# Side-chain changes in a minibinder for a bacterial Group-Specific protein

The target, a bacterial Group-Specific protein or possibly one domain of it: MKTYTGFEAIERMKTNWIKEKNDFFAHTLKKGKHEVFGISSQRIVPSAIGMNFFFENEFVDYEKPLNLEYGEMFVMESSNGKWYGILKEETQTKYYLIMGLKVGEYRFYENGCSFKRYQGRTFRKATDEELEEFERFMVFYKKDRKMDEFKLGDICEREDVLYKVVVQTEDNKFEGVLGCVAINEKDTPVKYFPVKSMELQFCVEDMVG

The starting minibinder, 70 residues long: MLESAFRLAEKYMNPSFVAELRKKAEDPEEVRRMILQYGKENPNVSPKVAKQLAEYLVENIKAYLARRAQ

The two are predicted to dock like this:
Amino acid sequence: MKTYTGFEAIERMKTNWIKEKNDFFAHTLKKGKHEVFGISSQRIVPSAIGMNFFFENEFVDYEKPLNLEYGEMFVMESSNGKWYGILKEETQTKYYLIMGLKVGEYRFYENGCSFKRYQGRTFRKATDEELEEFERFMVFYKKDRKMDEFKLGDICEREDVLYKVVVQTEDNKFEGVLGCVAINEKDTPVKYFPVKSMELQFCVEDMVG
Amino acid sequence: MLESAFRLAEKYMNPSFVAELRKKAEDPEEVRRMILQYGKENPNVSPKVAKQLAEYLVENIKAYLARRAQ
Repeated sequence: MKTYTGFEAIERMKTNWIKEKNDFFAHTLKKGKHEVFGISSQRIVPSAIGMNFFFENEFVDYEKPLNLEYGEMFVMESSNGKWYGILKEETQTKYYLIMGLKVGEYRFYENGCSFKRYQGRTFRKATDEELEEFERFMVFYKKDRKMDEFKLGDICEREDVLYKVVVQTEDNKFEGVLGCVAINEKDTPVKYFPVKSMELQFCVEDMVG
Repeated sequence: MLESAFRLAEKYMNPSFVAELRKKAEDPEEVRRMILQYGKENPNVSPKVAKQLAEYLVENIKAYLARRAQ
């Protein structure tokens, strides 16, 4: 385990959090600002520590459990459900967001939203599947569509094949599936695929010409 | 219909290349040849998708030309 003291510690904390081996406070000096992070509380705490502290003690790297960058996606879970957030800024008590999404209901929030940290909420990085779900939502949202809302005539892709939608998802008998034909095939039987397996490529309303 | 077919092609192929395809719109066999060659030269486009786009675009061009001939 690499240890740092004195000038080595000061240089290291310009780019990383560091802590004493047996201490409950982590330190950083990013952009000339010294911040102290309480490891038990998981919050930034007030500090009056002088620079002699770094010369009198030995430090190791500390990995903050949720080390997020600006624009990084993460997940908040509580008894009220699951949310996706895109980080704007982390403060002592909150994660401020560029945007947020209530999962399941797919309620989308722009500007001025945040997650307050308190007991009963858990925070973690998103999985690859959760990232894909959010990106998929954005494809539909940008086209003024609800999540997974396909319409007759849409062009979608599955496993490197382009399909035209010919049976909508609104048919209750076919909930969760989409009826399709390959775009250049006449008189072929309709194929049915799980809606979740289809990637929207071109909306029918954009084909007006 | 033809314009929407070109706009679909722009989702998969370089817009400047599609602009060259538009210039050849009165020659559907040349358009087919150009798209198939593009698919051979550009790994970012699946050969299957390139073939589908070629046939789709050619069908739309032929329909357009047939309408104009009336």

The target site mixed hydrophobic residues (Ile155, Leu162, Ile183, Phe202, Met207, Val208) with polar and charged ones (Glu157, Asp160, Asn184, Lys186, Gln201). The binder's first helix lay mainly over Gln201, Phe202 and Met207, and its fourth ran from Asp160 across Leu162 to Asn184. Throughout, three-digit positions belong to the target and lower ones to the binder.

All structures and binding outcomes here were computed, and none was checked by experiment. Each mutant was built on the best design so far, called the baseline, and compared with it.

1. The first mutant had methionine in place of Arg7, which rested against the target's Phe202. Predicted binding improved, and this became the baseline. Met7 touched the same ring, so an uncharged, flexible side chain may simply have suited that aromatic surface better.

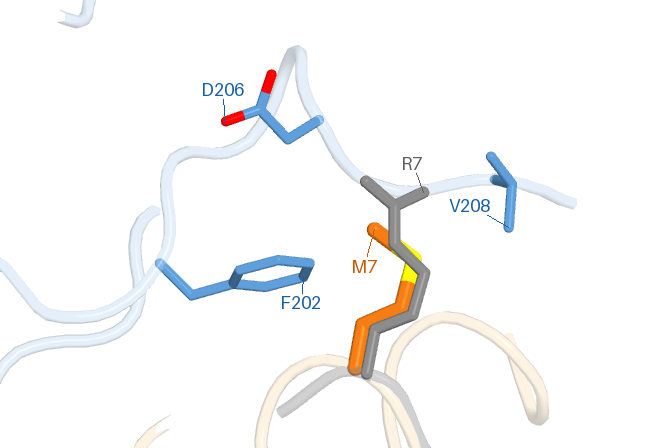
Methionine in place of Arg7 near Phe202, Asp206 and Val208, with the old side chain gray, the new one orange and target residues blue. Here and below, any dashes link polar atoms that lie close in one sampled model; the text counts only contacts that most of the models share.

2. Methionine went in place of Gln52, which touched Val161 and Leu162 and hydrogen-bonded to Asn184 and the Leu162 backbone. Computed affinity fell far below the baseline. The binder could not be placed reliably, perhaps because methionine has glutamine's reach but lacks its hydrogen-bonding amide.

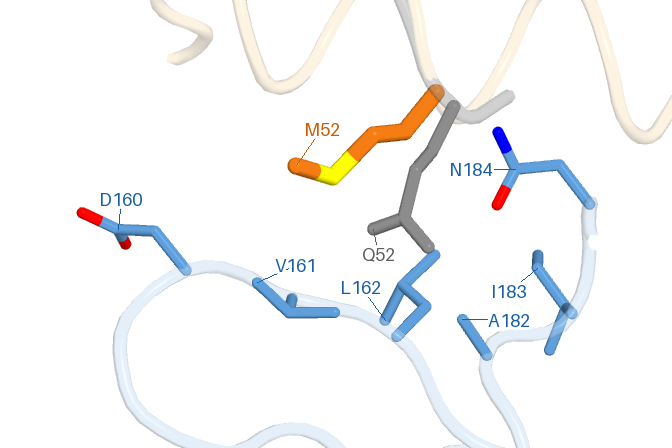
Methionine in place of Gln52, overlaid on the baseline pose beside the target's Val161, Leu162 and Asn184.

3. Next came asparagine in place of Ser4, which touched Met207 and hydrogen-bonded to the Val208 backbone. This mutant was expected to bind much more tightly, and the change was kept. Asn4 had the same partners, while the binder's Lys11 gained contact with Phe202. The longer amide may have reached the backbone with better geometry, though the contacts hardly explained so large a gain.

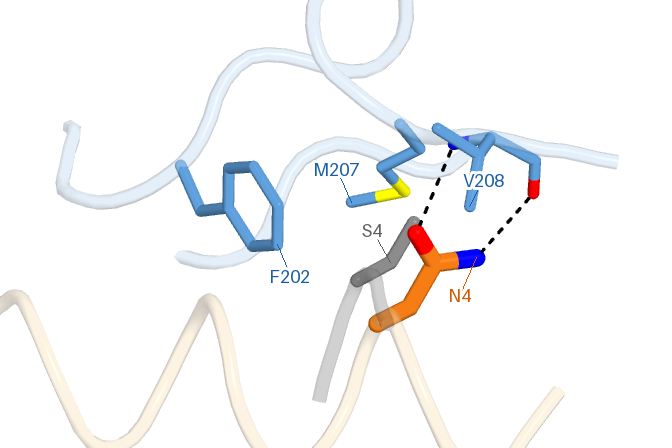
Asparagine in place of Ser4, with the target's Phe202, Met207 and Val208.

4. This mutant paired histidine in place of Met7, which lay on Phe202, with tyrosine in place of Gln52, which bonded to Leu162 and Asn184. It was predicted to be a far weaker binder than the baseline, and no dependable complex emerged. Losing the glutamine was a plausible cause, given mutant 2, but neither change was tested alone.

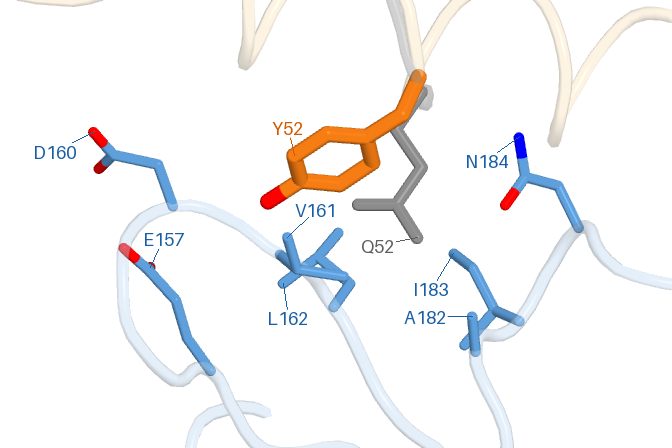
Tyrosine in place of Gln52, overlaid on the baseline pose near the target's Leu162, Ile183 and Asn184.

5. Tyrosine was tried in place of Asn4, which met Met207 and bonded to the Val208 backbone. Modelled binding suffered badly, and the binder's position became uncertain. The ring was probably too bulky to put a polar group where the amide had been.

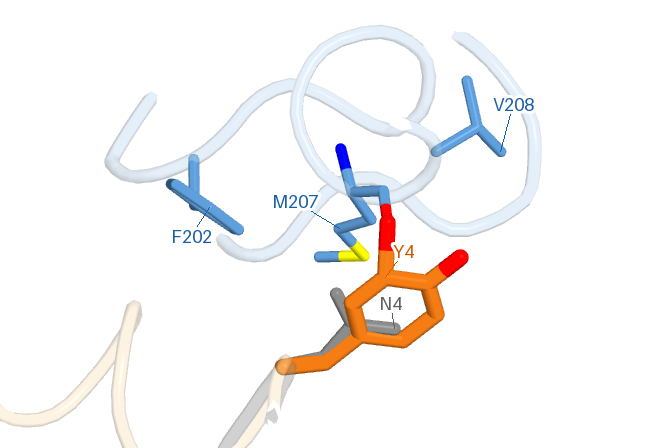
Tyrosine in place of Asn4, beside the target's Phe202, Met207 and Val208.

6. Isoleucine went in place of Val49, which touched Asp160, and aspartate in place of Glu55, which only grazed Asn184. Computed affinity rose above the baseline, and both changes were carried forward. Ile49 reached Glu157 and Leu162 as well as Asp160, and Asp55 settled against Asn184 with a hydrogen bond. Elsewhere, Lys11 picked up Gln201 and Lys48 left Asp160. Fuller packing, the new bond or both could have helped.

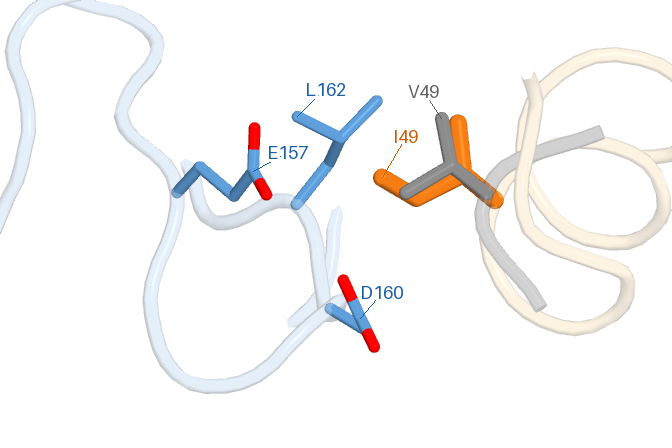
Isoleucine in place of Val49, with the target's Glu157, Asp160 and Leu162.

7. Phenylalanine took the place of Gln52, by now hydrogen-bonded within a cradle of Val161, Leu162, Ile183 and Asn184. The mutant was expected to bind much more weakly. It found no convincing fit, again suggesting that a hydrophobic side chain could not stand in for the amide.

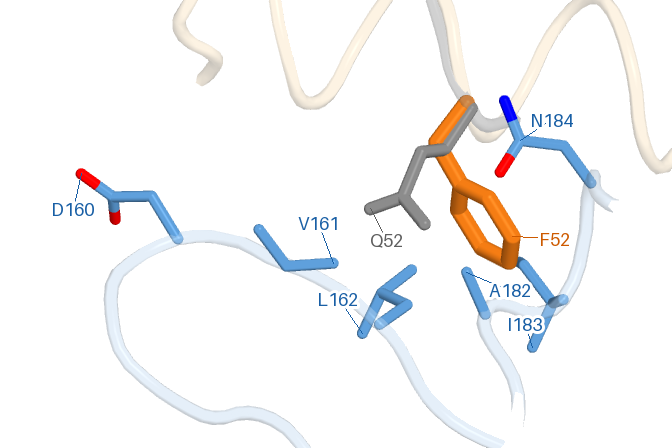
Phenylalanine in place of Gln52, overlaid on the baseline pose among the target's Val161, Leu162, Ile183 and Asn184.

8. Methionine went in place of Asn4, the partner of Met207 and the Val208 backbone. Against the baseline, this was by far the weaker binder in the prediction. Met4 touched Phe202 and Met207 but made no backbone bond, while Glu3 lost Val208 and Leu8 lost Phe202. That bond may have helped seat the whole helix.

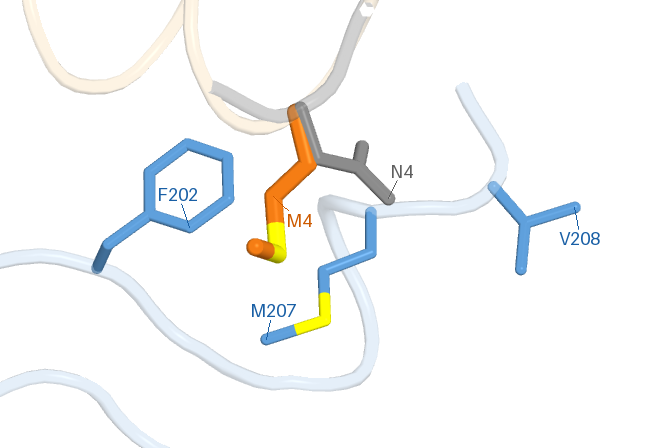
Methionine in place of Asn4, near the target's Phe202, Met207 and Val208.

9. This mutant carried glutamate in place of Leu8, which nestled against Ile155 and Phe202. Predicted binding suffered severely, leaving no trustworthy arrangement to inspect. Burying a negative charge against these hydrophobic residues was probably too costly.

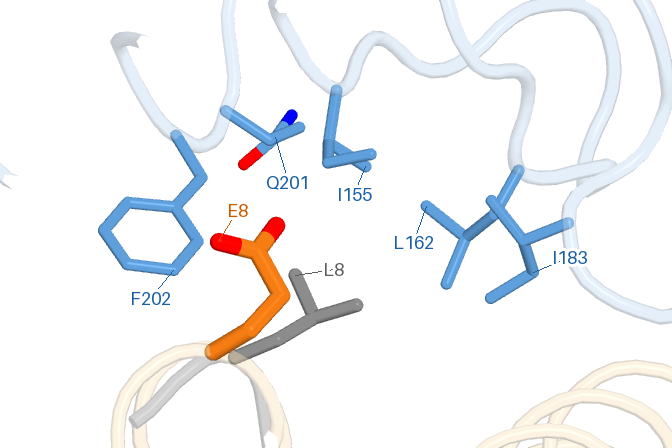
Glutamate in place of Leu8, overlaid on the baseline pose by the target's Ile155, Leu162 and Phe202.

10. Glycine was put in place of Lys11, which lay along Gln201 and Phe202. Computed affinity declined from the baseline. Gly11 made no lasting contact, and although a few contacts appeared elsewhere, Gln52 and Asp55 lost their hydrogen bonds to Asn184. Lysine's long chain likely supplied useful packing, and glycine may also have loosened the helix.

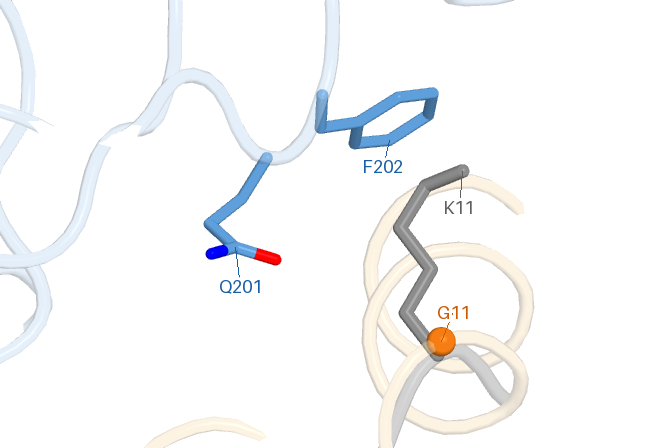
Glycine in place of Lys11, with the target's Gln201 and Phe202.

11. Lysine went in place of Glu59, which formed a salt bridge with the target's Lys186. The mutant was expected to bind more weakly. Lys59 did not hold on to the target, and Gln52 and Asp55 no longer packed against Asn184. Swapping attraction for repulsion probably outweighed the contacts gained elsewhere.

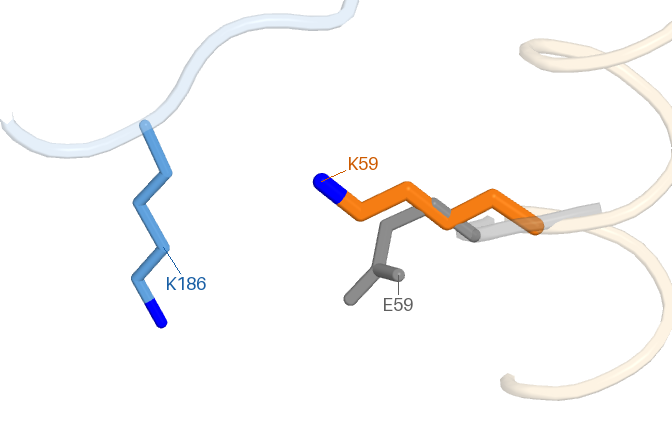
Lysine in place of Glu59, beside the target's Lys186.

12. Serine returned in place of Asn4, which touched Met207 and bonded to the Val208 backbone. The prediction made this a weaker binder than the baseline. Ser4 kept both interactions and added Phe202, but Leu8 and Lys11 lost that ring. The shorter side chain may have made its bond at the expense of neighboring packing.

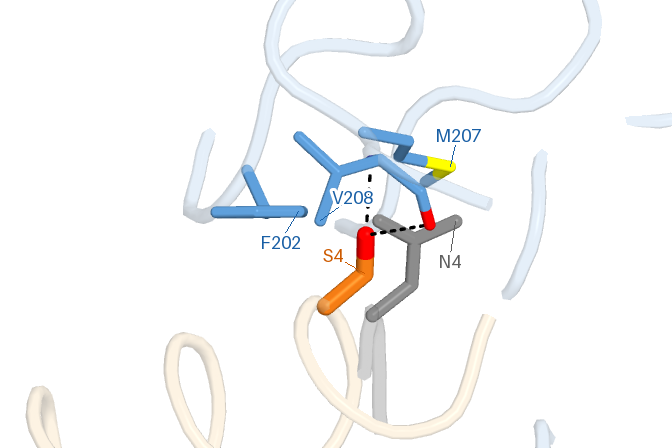
Serine in place of Asn4, with the target's Phe202, Met207 and Val208.

13. Tyrosine was tried in place of Leu8, the neighbor of Ile155 and Phe202. Modelled binding deteriorated sharply, and no credible placement was found. The space that accepted leucine was probably too tight or too nonpolar for a hydroxyl-bearing ring.

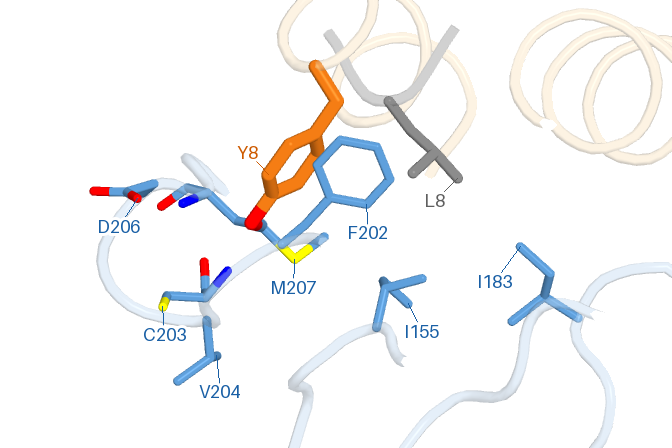
Tyrosine in place of Leu8, overlaid on the baseline pose near the target's Ile155, Ile183, Phe202 and Met207.

14. Isoleucine went in place of both Asn4, which engaged Met207 and the Val208 backbone, and Met7, which touched Phe202. Computed affinity dropped far below the baseline. Ile7 stayed on Phe202, and Ile4 touched Met207 and Val208 without the hydrogen bond. Glu3 lost Val208, Leu8 lost Phe202, and Tyr12 lost its bond to Glu157. The resemblance to mutant 8 pointed toward position 4, though Ile7 could have contributed.

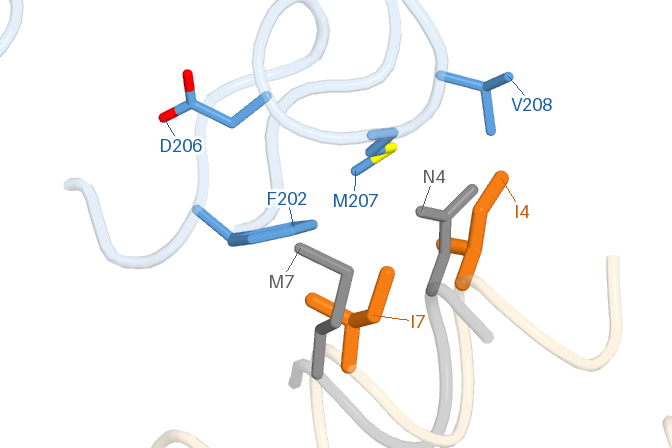
Isoleucine in place of both Asn4 and Met7, with the target's Phe202, Asp206, Met207 and Val208.

15. Tyrosine took the place of Met7, which leaned on Phe202. This mutant was expected to bind about as tightly as the baseline, so methionine stayed. Tyr7 kept Phe202 and also reached Val208, suggesting that there was room for a ring but little to gain from one.

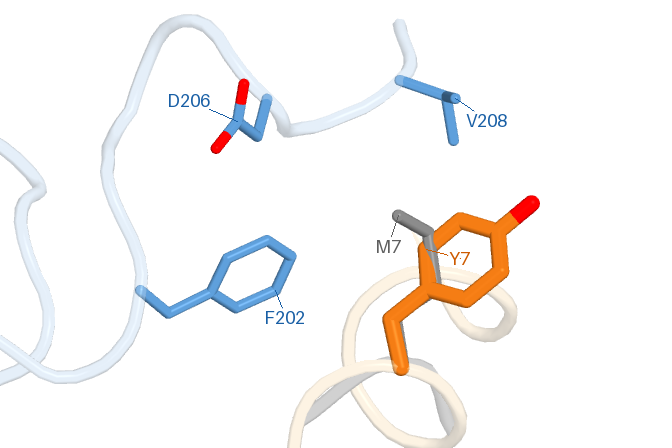
Tyrosine in place of Met7, near the target's Phe202, Asp206 and Val208.

16. Arginine went in place of Ile49, which sat against Glu157, Asp160 and Leu162. Compared with the baseline, it was predicted to be the weaker binder. Arg49 formed salt bridges with both acids and still touched Leu162, but Tyr12 lost its bond to Glu157 and its packing against Gln201. Arginine may have competed with Tyr12, and the bridges may not have repaid the cost of stripping water from the charges.

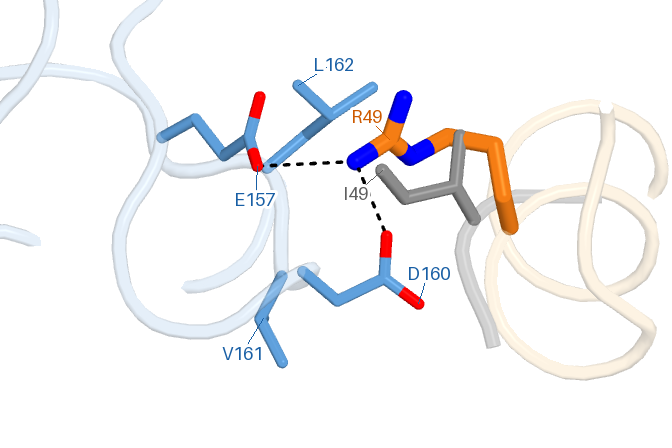
Arginine in place of Ile49, with the target's Glu157, Asp160, Val161 and Leu162.

The best design overall was mutant 6, which was predicted to bind far better than the start. It carried asparagine in place of Ser4, methionine in place of Arg7, isoleucine in place of Val49 and aspartate in place of Glu55, and its interface was modelled with confidence.

Its sequence: MLENAFMLAEKYMNPSFVAELRKKAEDPEEVRRMILQYGKENPNVSPKIAKQLADYLVENIKAYLARRAQ

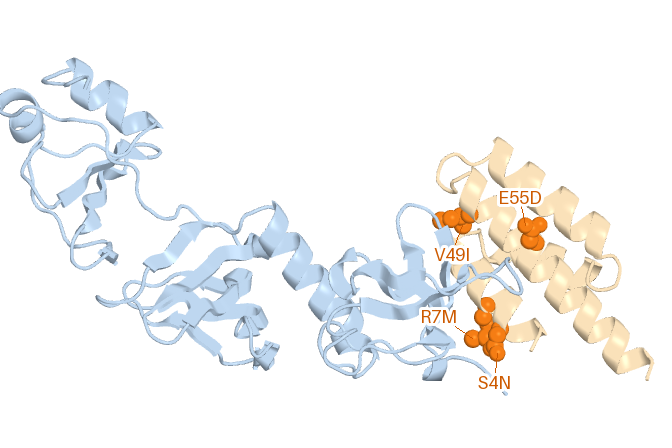
The final complex, with the target pale blue, the binder pale orange and the side chains that differ from the start as orange spheres.

On the binder's first helix, the predictions favored asparagine at position 4, bonded to the target's Val208 backbone, and leucine at 8 against Ile155 and Phe202. Methionine or tyrosine at 7 and the long lysine chain at 11 completed the packing around Phe202. Tyr12 bonded to Glu157 and Gln201 but was never varied.

On the fourth helix, they favored glutamine at 52, linking the target's Leu162 backbone to Asn184, and an acid at 59 facing Lys186. Isoleucine at 49 and aspartate at 55 were favored as a pair.

The changes to avoid most, by these predictions, were hydrophobic or aromatic replacements for the amides at 4 and 52, and glutamate or tyrosine at 8. Serine at 4, arginine at 7 or 49, glycine at 11 and lysine at 59 were also disfavored.